# Side-chain replacements in a nanobody against a Paenibacillus AraC/XylS-type protein

The target was an HTH araC/xylS-type domain-containing protein from Paenibacillus.

Target sequence: MERQYRYFERIIAYMEGNYMKDLSLEQLCAEVSLSTTYVNHILKSCTHRTFIHVLNEIRIKKACEYLEDDRLKVREIAEKTGFRSSKYFIKIFKDMQGVTPGQYKR

Starting nanobody, numbered sequentially along the chain: QVQLQESGGGLVQAGGSLRLSCAASGTILSINTMGWYRQAPGKERELVAGIFGRSYILYADSVKSRFTISRDNAKNTVYLQMNSLKPEDTAVYYCAALDLSENRPLYWGQGTQVTVSS

This is the structural model for those sequences.
């Protein structure tokens, strides 16, 4: 119980510090010194989500913060949050928030 | 050393609400993760809600949408708003904190009783 949440904390802290980069599961596993199987197990047990889903949740939460700044364009926010394209960002944002980034900004 | 002080427990009727508070004091500079666990009689202690890292929030499935965890960083205090309480929410609720520093222990409060009557 306690050990699982200590590992989860390390995983989340690393992802929150690196979400804006091209972060891979392999890179995360190397940093926390755990196997891919065990990291996936921890993420599934704690969140019921995959690595990429958790990463996108963190990215979208940060994107919502950036959207409060009227000076930032949607494409700039996609880049700042680590998405490879504005199109993919808009899709994931809508999937998670229920509205597009443009609609959220209003 | 970190000390955690819980408050806000008590007896409430089903459907009611309670708000738990947990204030952290001591050497708290590297405390990022705080949360609430509970232990009912004859059961293992389980996570109820936690803020992991800077802002990643988890809820147990059994309390999702009814409970809300929040943090006031200025007061080093974490809160658990518990709405629509059910008899199965009856437990001792513990505040917990994880220190990011290597080799530091998980810190626990002394617990606060929440009793939900039918």
């Amino acid at each position: 119980m306690e050990r699982q949440y200590r590992y989860f904390e390390r995983i989340i802290a690393y992802m929150e510090g690196n979400y804006m980069k091209d972060l891979s599961l392999e890179q995360l596993c190397a940093e926390v010194s755990l196997s891919t199987t065990y990291v996936n197990h921890i993420l599934k047990s704690c969140t019921h989500r995959t690595f990429i889903h958790v990463l996108n949740e963190i990215r979208i939460k940060k994107a919502c913060e950036y959207l409060e700044d009227d000076r930032l364009k949607v494409r700039e926010i996609a880049e700042k949050t680590g998405f490879r394209s504005s199109k993919y960002f808009i899709k994931i944002f809508k999937d998670m928030q229920g509205v597009t980034p443009g609609q959220y900004k209003r | 050393q970190v000390q955690l002080q819980e408050s806000g427990g008590g007896l409430v009727q089903a459907g009611g609400s309670l708000r738990l508070s947990c204030a952290a004091s001591g050497t708290i500079l590297s405390i990022n993760t705080m949360g609430w666990y509970r232990q009912a009689p004859g059961k293992e202690r389980e996570l109820v809600a936690g803020i992991f890292g800077r802002s990643y929030i988890l809820y147990a499935d059994s309390v999702k949408s009814r409970f809300t965890i929040s943090r006031d960083n200025a007061k080093n205090t974490v809160y658990l708003q518990m709405n629509s309480l059910k008899p199965e929410d009856t437990a001792v609720y513990y505040c917990a904190a994880l220190d990011l520093s290597e080799n530091r222990p998980l810190y626990w409060g002394q617990g606060t009783q929440v009793t939900v009557s039918s």

All structures and effects on binding described here were computed, and none was measured.

## S55→Y

In the starting nanobody, which served as the initial reference, CDR2 residue S55 hydrogen-bonded through its backbone to target E16 and K61 and lay against K61. The S55→Y mutant was predicted to be a worse binder than the reference.

The tyrosine kept those bonds, added others to target K62 and E65, and packed more widely. The richer contacts did not explain the loss, a reminder that touching more of a target need not help.

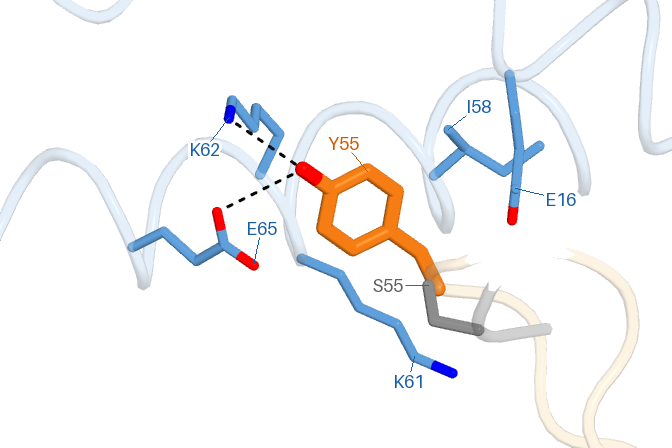
S55→Y near target E16, K61, K62 and E65, with the old side chain in gray, the new one in orange and target residues in blue. Dashes in these pictures mark polar contacts in a single prediction; the text follows the consensus of the predictions, so the two can differ.

## D99→G

D99, in the nanobody's CDR3, only grazed target R6. Here D99→G kept predicted binding steady, and the reference was unchanged.

Glycine made no lasting contact with the target. Although aspartate and arginine can attract each other, this pair was apparently too loosely associated to matter.

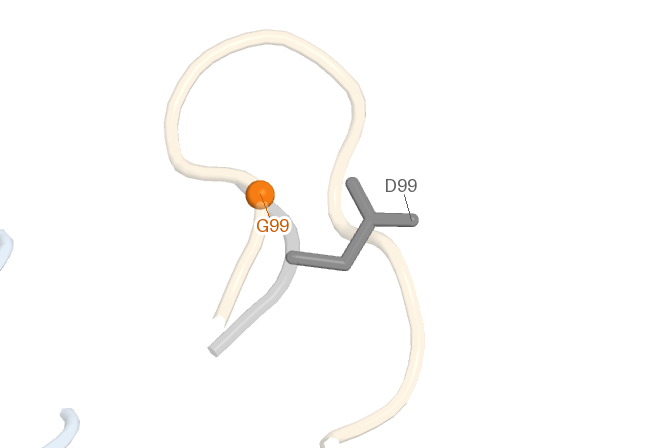
D99→G, with no target residue close enough to be drawn.

## Y56→V

CDR2 residue Y56 rested against target F8, I12, T47, V54, E57 and I58, a largely nonpolar patch, and hydrogen-bonded to E57. Relative to the reference, Y56→V made the modelled interaction neither stronger nor weaker, and it was not kept.

Valine reached only target E16 and I58, and the nanobody shifted. Its L47 and F52 left target Y5 for H48 and T47 respectively, its L58 left target F8, and its Y37 bonded to the backbone of target C46. These new contacts may have compensated for the missing ring.

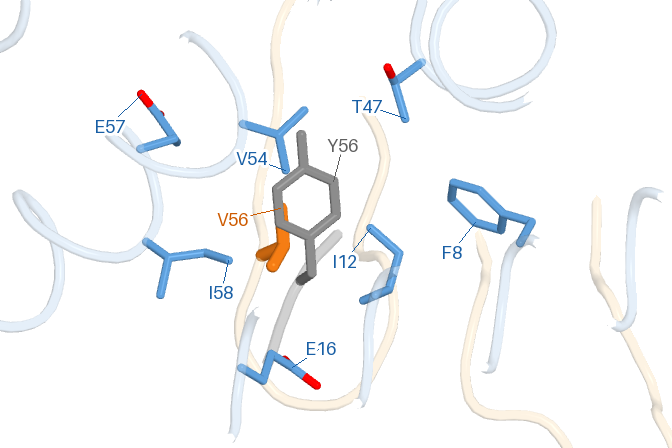
Y56→V with target F8, I12, E16, T47, V54, E57 and I58.

## S55→V/L106→Q

This mutant replaced S55, beside target E16 and K61, together with CDR3 residue L106, which packed against target E2. The predicted effect on binding, judged against the reference, was a reduction.

V55 preserved the backbone bonds and added packing on target E16, while Q106 merely brushed target E2 and R6. Looser packing at 106 or a poor fit for a larger residue at 55 could each have been responsible.

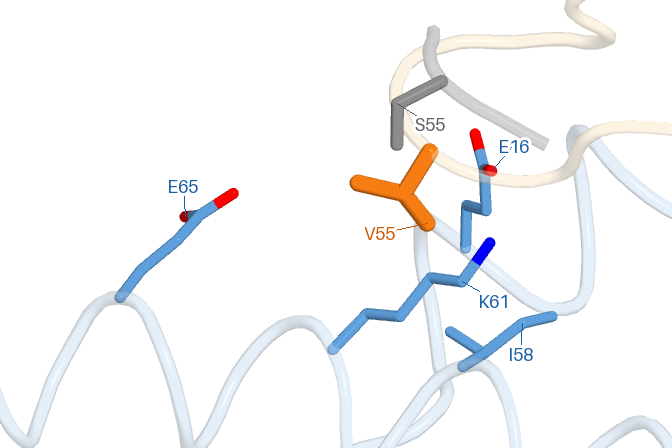
S55→V with target E16, I58, K61 and E65.

## Y56→R/L58→Y

Two CDR2 residues changed together: Y56, on the nonpolar patch around target I12, and L58, which touched target F8, C46 and T47. The pair was flagged as probably binding far more loosely than the reference.

No reliable bound arrangement emerged, so there were no new contacts to inspect. A charge on a nonpolar surface and a rigid ring in place of leucine were both plausible causes.

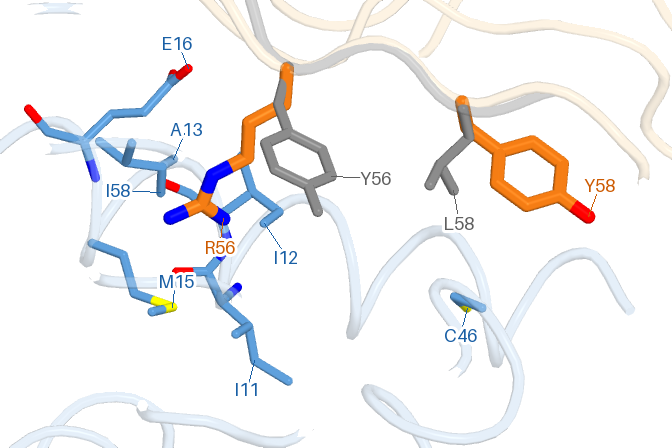
Y56→R/L58→Y laid onto the earlier design's pose, with target I11, I12, A13, M15, E16, C46 and I58.

## Y56→W/P105→W

Tryptophan replaced both Y56, with its broad packing and its bond to target E57, and CDR3 residue P105, which scarcely reached target R6. In a word, the prediction was worse, and by a wide margin.

The nanobody could not be placed with confidence. The larger ring may have overfilled the site at 56, but tryptophan at 105 could also have disturbed CDR3.

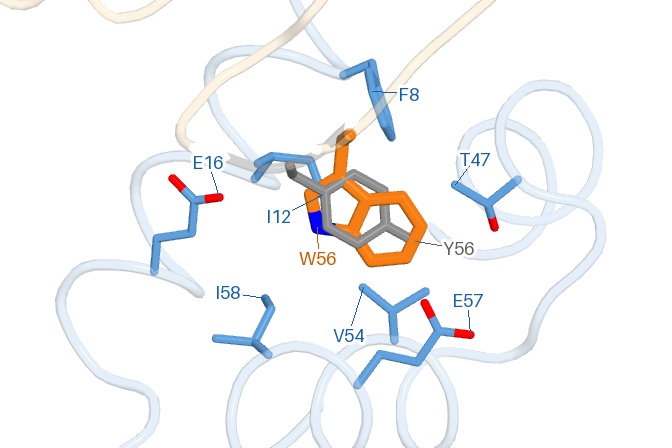
Y56→W with target F8, I12, E16, T47, V54, E57 and I58.

## L58→Y

Here the nanobody's L58, seated against target F8, C46 and T47, was replaced alone. The L58→Y mutant looked, in the model, like a much worse binder than the reference.

Again the pose was uncertain, suggesting that this spot suited a compact aliphatic side chain better than a long ring with a polar tip. Because L58→Y was so damaging by itself, the earlier double mutant revealed little about arginine at 56.

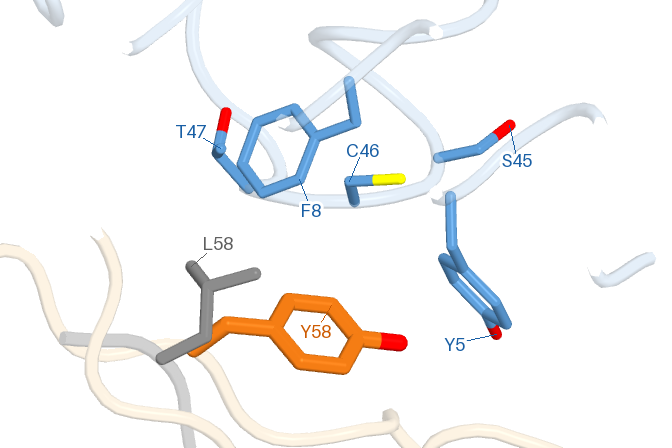
L58→Y with target Y5, F8, S45, C46 and T47.

## F52→S/L58→A

CDR2 residue F52 lay across target Y5, F8 and E9, sharing F8 with the nanobody's L58. Here F52→S/L58→A sharply lowered predicted binding.

No dependable complex was found. Shortening both side chains probably stripped away much of the nonpolar cover over target F8, though their separate contributions remained unknown.

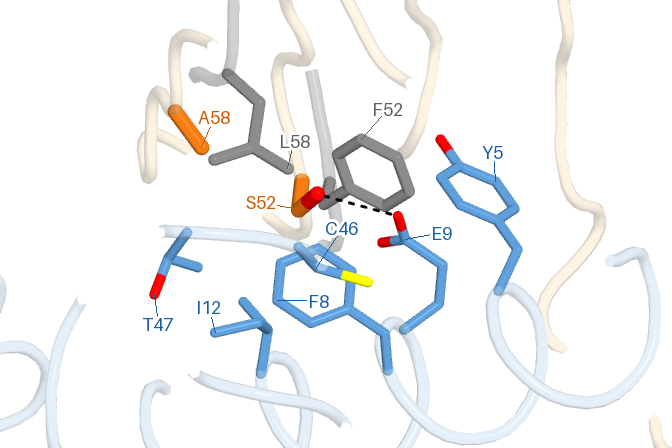
F52→S/L58→A with target Y5, F8, E9, I12, C46 and T47.

## S55→N/L58→R

These CDR2 replacements altered S55, next to target E16 and K61, and L58, next to target F8, C46 and T47. Relative to the reference, they made the predicted interaction far weaker.

The model offered no trustworthy pose. Burying arginine's charge against a mostly nonpolar surface would be costly, but asparagine at 55 may have contributed too.

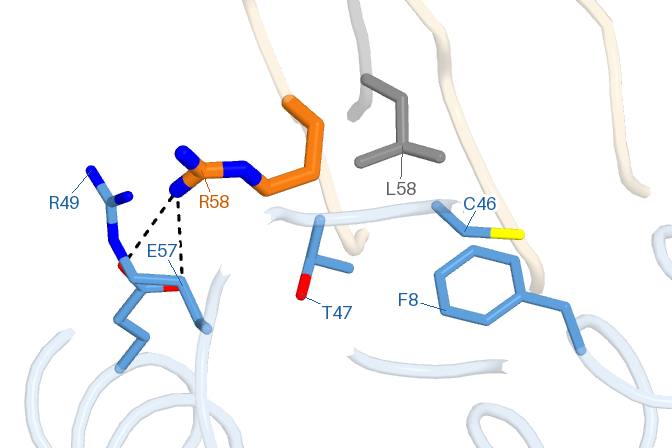
L58→R with target F8, C46, T47, R49 and E57.

## L98→I

CDR3 residue L98 packed against target R6 and E9. The computed effect of L98→I on binding was an improvement, and this mutant became the reference.

Isoleucine kept the contact with target E9 but lost R6. Nearby, the nanobody's R104 formed a salt bridge with target E9 and packed against target R10, despite the like charge. Moving the side-chain branch closer to the backbone may have settled the loop differently, making the benefit indirect.

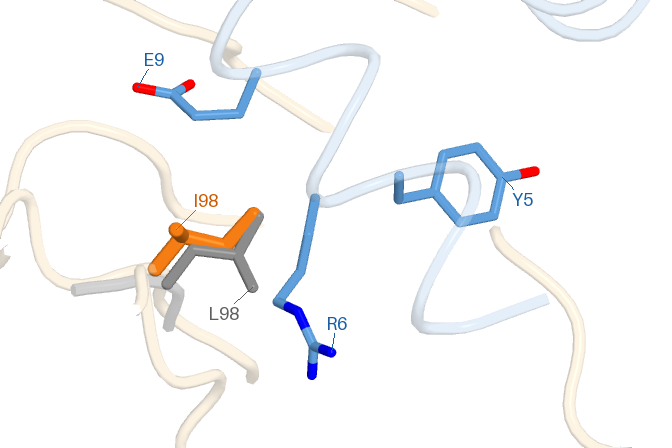
L98→I with target Y5, R6 and E9.

## R104→Y/L106→M

In CDR3, R104 now paired with target E9 but sat close to the positive target R10, while L106 touched target E2. R104→Y/L106→M was flagged as a probably tighter binder than the reference and took its place, carrying I98 along.

Y104 packed against target E9 and R10 and hydrogen-bonded through its backbone to target R6. M106 reached both target E2 and R6. Relief of charge repulsion and added packing may have outweighed the lost salt bridge, although neither replacement was tested alone.

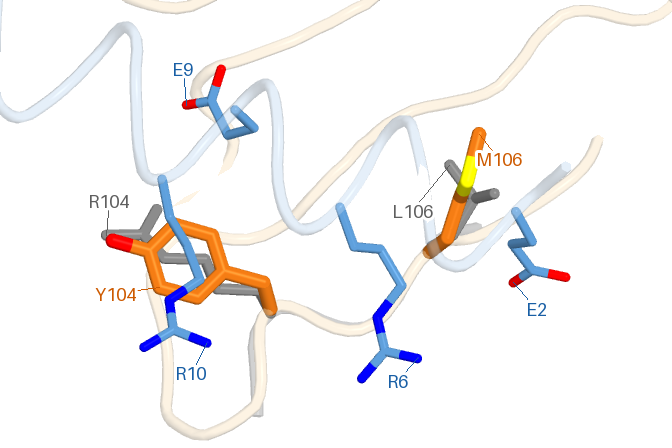
R104→Y/L106→M with target E2, R6, E9 and R10.

## G53→R

G53, in CDR2, hydrogen-bonded to target E9 through its backbone. Summed up briefly, the prediction for G53→R was much worse than for the reference.

Arginine stretched along target E9, I12, A13 and E16 without forming a salt bridge, and the backbone bond vanished. The nanobody also lost the bond from N32 to target E9 and the packing of F52 on target I12 and I98 on target Y5. Glycine's lack of a side chain probably let the loop approach the helix closely.

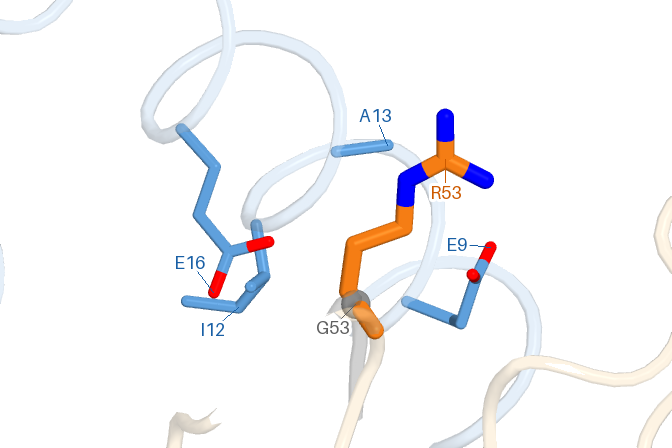
G53→R with target E9, I12, A13 and E16.

## T33→S/P105→Q

CDR1 residue T33 packed against and hydrogen-bonded to target E9, whereas CDR3 residue P105 had no persistent target contact. The T33→S/P105→Q mutant looked like a better binder in the prediction, and both replacements joined the reference.

S33 kept the packing but lost the bond, and Q105 stayed clear of the target. The nanobody's S55 and I98 also stopped packing on target K61 and Y5 respectively. The contacts did not explain the gain, and neither replacement could be credited alone.

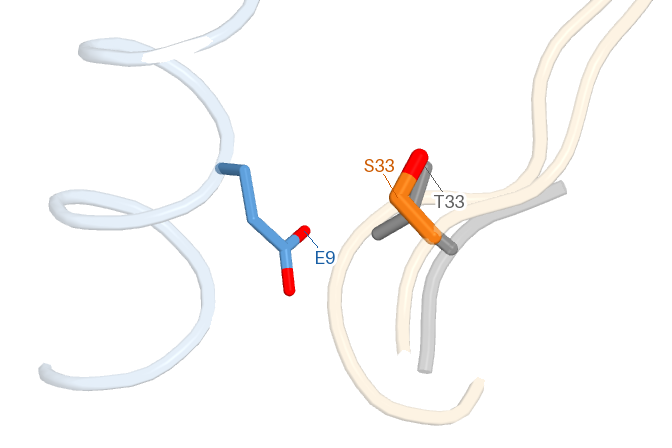
T33→S with target E9.

## F52→W

The nanobody's F52 now covered target Y5, F8, E9 and I12. Here F52→W lowered predicted binding, so phenylalanine stayed.

Tryptophan touched the same residues. Elsewhere, nanobody S55 gained a hydrogen bond to target E16, while framework residue Y37 lost touch with target M1. The bigger ring reached nothing new and may have nudged the nanobody out of its best fit.

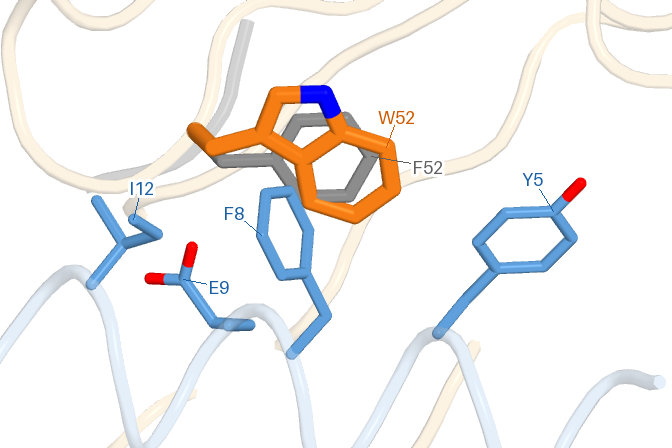
F52→W with target Y5, F8, E9 and I12.

## S33→N/L58→W

This mutant changed CDR1 residue S33, lying against target E9, and CDR2 residue L58, lying against target F8, C46 and T47. Relative to the reference, the modelled interaction became much weaker.

N33 hydrogen-bonded to target E9, and W58 bonded to the backbone of target C46 but lost T47. The nanobody's Y37 moved onto target E9 and its E46 onto target Y5, while its N32 lost the bond to E9 and its Y37 and R45 left target M1. Crowding at 58 would fit the earlier tyrosine result, though N33 may have shared the blame.

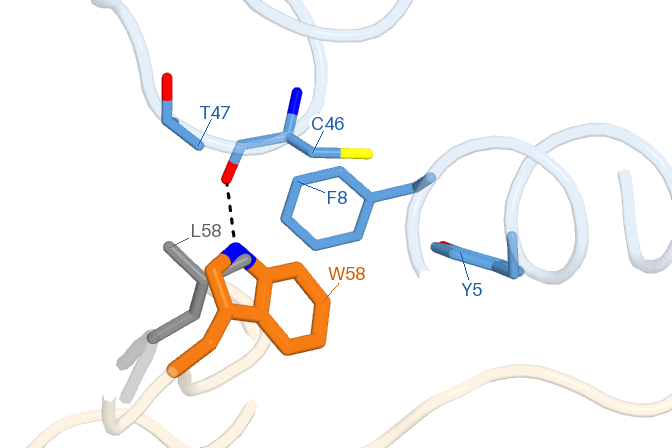
L58→W with target Y5, F8, C46 and T47.

## S33→G/L58→I

The same nanobody positions, S33 by target E9 and L58 by target F8, C46 and T47, received glycine and isoleucine. The predicted effect on binding was neutral, and the reference stood.

G33 bonded to target E9 through its backbone, and I58 held target F8 and C46 while giving up T47. Isoleucine probably preserved enough of leucine's size and nonpolar character, although opposing effects at the two positions could have cancelled.

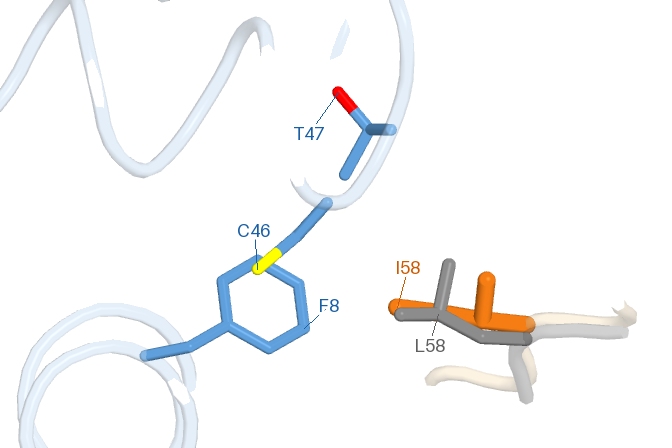
L58→I with target F8, C46 and T47.

## The final design and what the predictions favored

The best design carried T33→S/L98→I/R104→Y/P105→Q/L106→M. It was predicted to bind far better than the starting nanobody, with a confidently modelled interface.

Final nanobody: QVQLQESGGGLVQAGGSLRLSCAASGTILSINSMGWYRQAPGKERELVAGIFGRSYILYADSVKSRFTISRDNAKNTVYLQMNSLKPEDTAVYYCAAIDLSENYQMYWGQGTQVTVSS

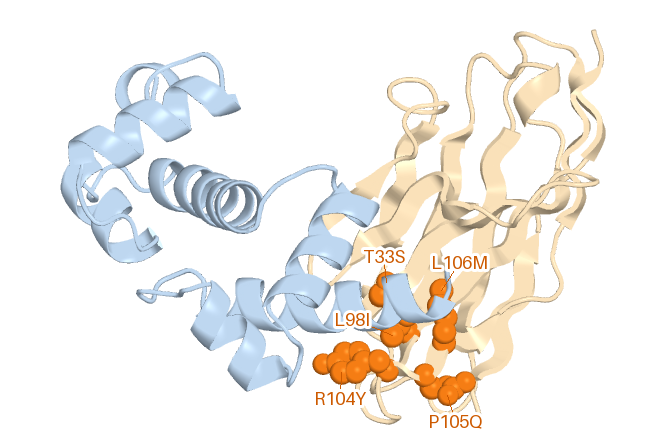
The whole final complex, with the target in pale blue, the nanobody in pale orange and side chains that differ from the start as orange spheres.

The predictions favored conserving the CDR2 core: phenylalanine at 52 over target Y5, F8, E9 and I12, glycine at 53 beside target E9, and leucine, or perhaps isoleucine, at 58 against target F8. The backbone of nanobody positions 54 to 56 bonded to target E16, and serine fared best at 55. Tyrosine at 56 covered the nonpolar patch and bonded to target E57, although valine matched it in a shifted pose. Framework residues Y37, R45, L47 and W108, never varied, added contacts with target M1, E2 and Y5.

The predicted gains came from around the charged helix face formed by target E2, R6, E9 and R10. There the nanobody did best with isoleucine at 98, an uncharged ring at 104 paired with methionine at 106, and serine at 33 paired with glutamine at 105. The predictions argued against enlarging positions 52, 53 or 55, putting a ring or charge at 58, or shrinking 52 and 58 together, and extra hydrogen bonds did not rescue a poor fit.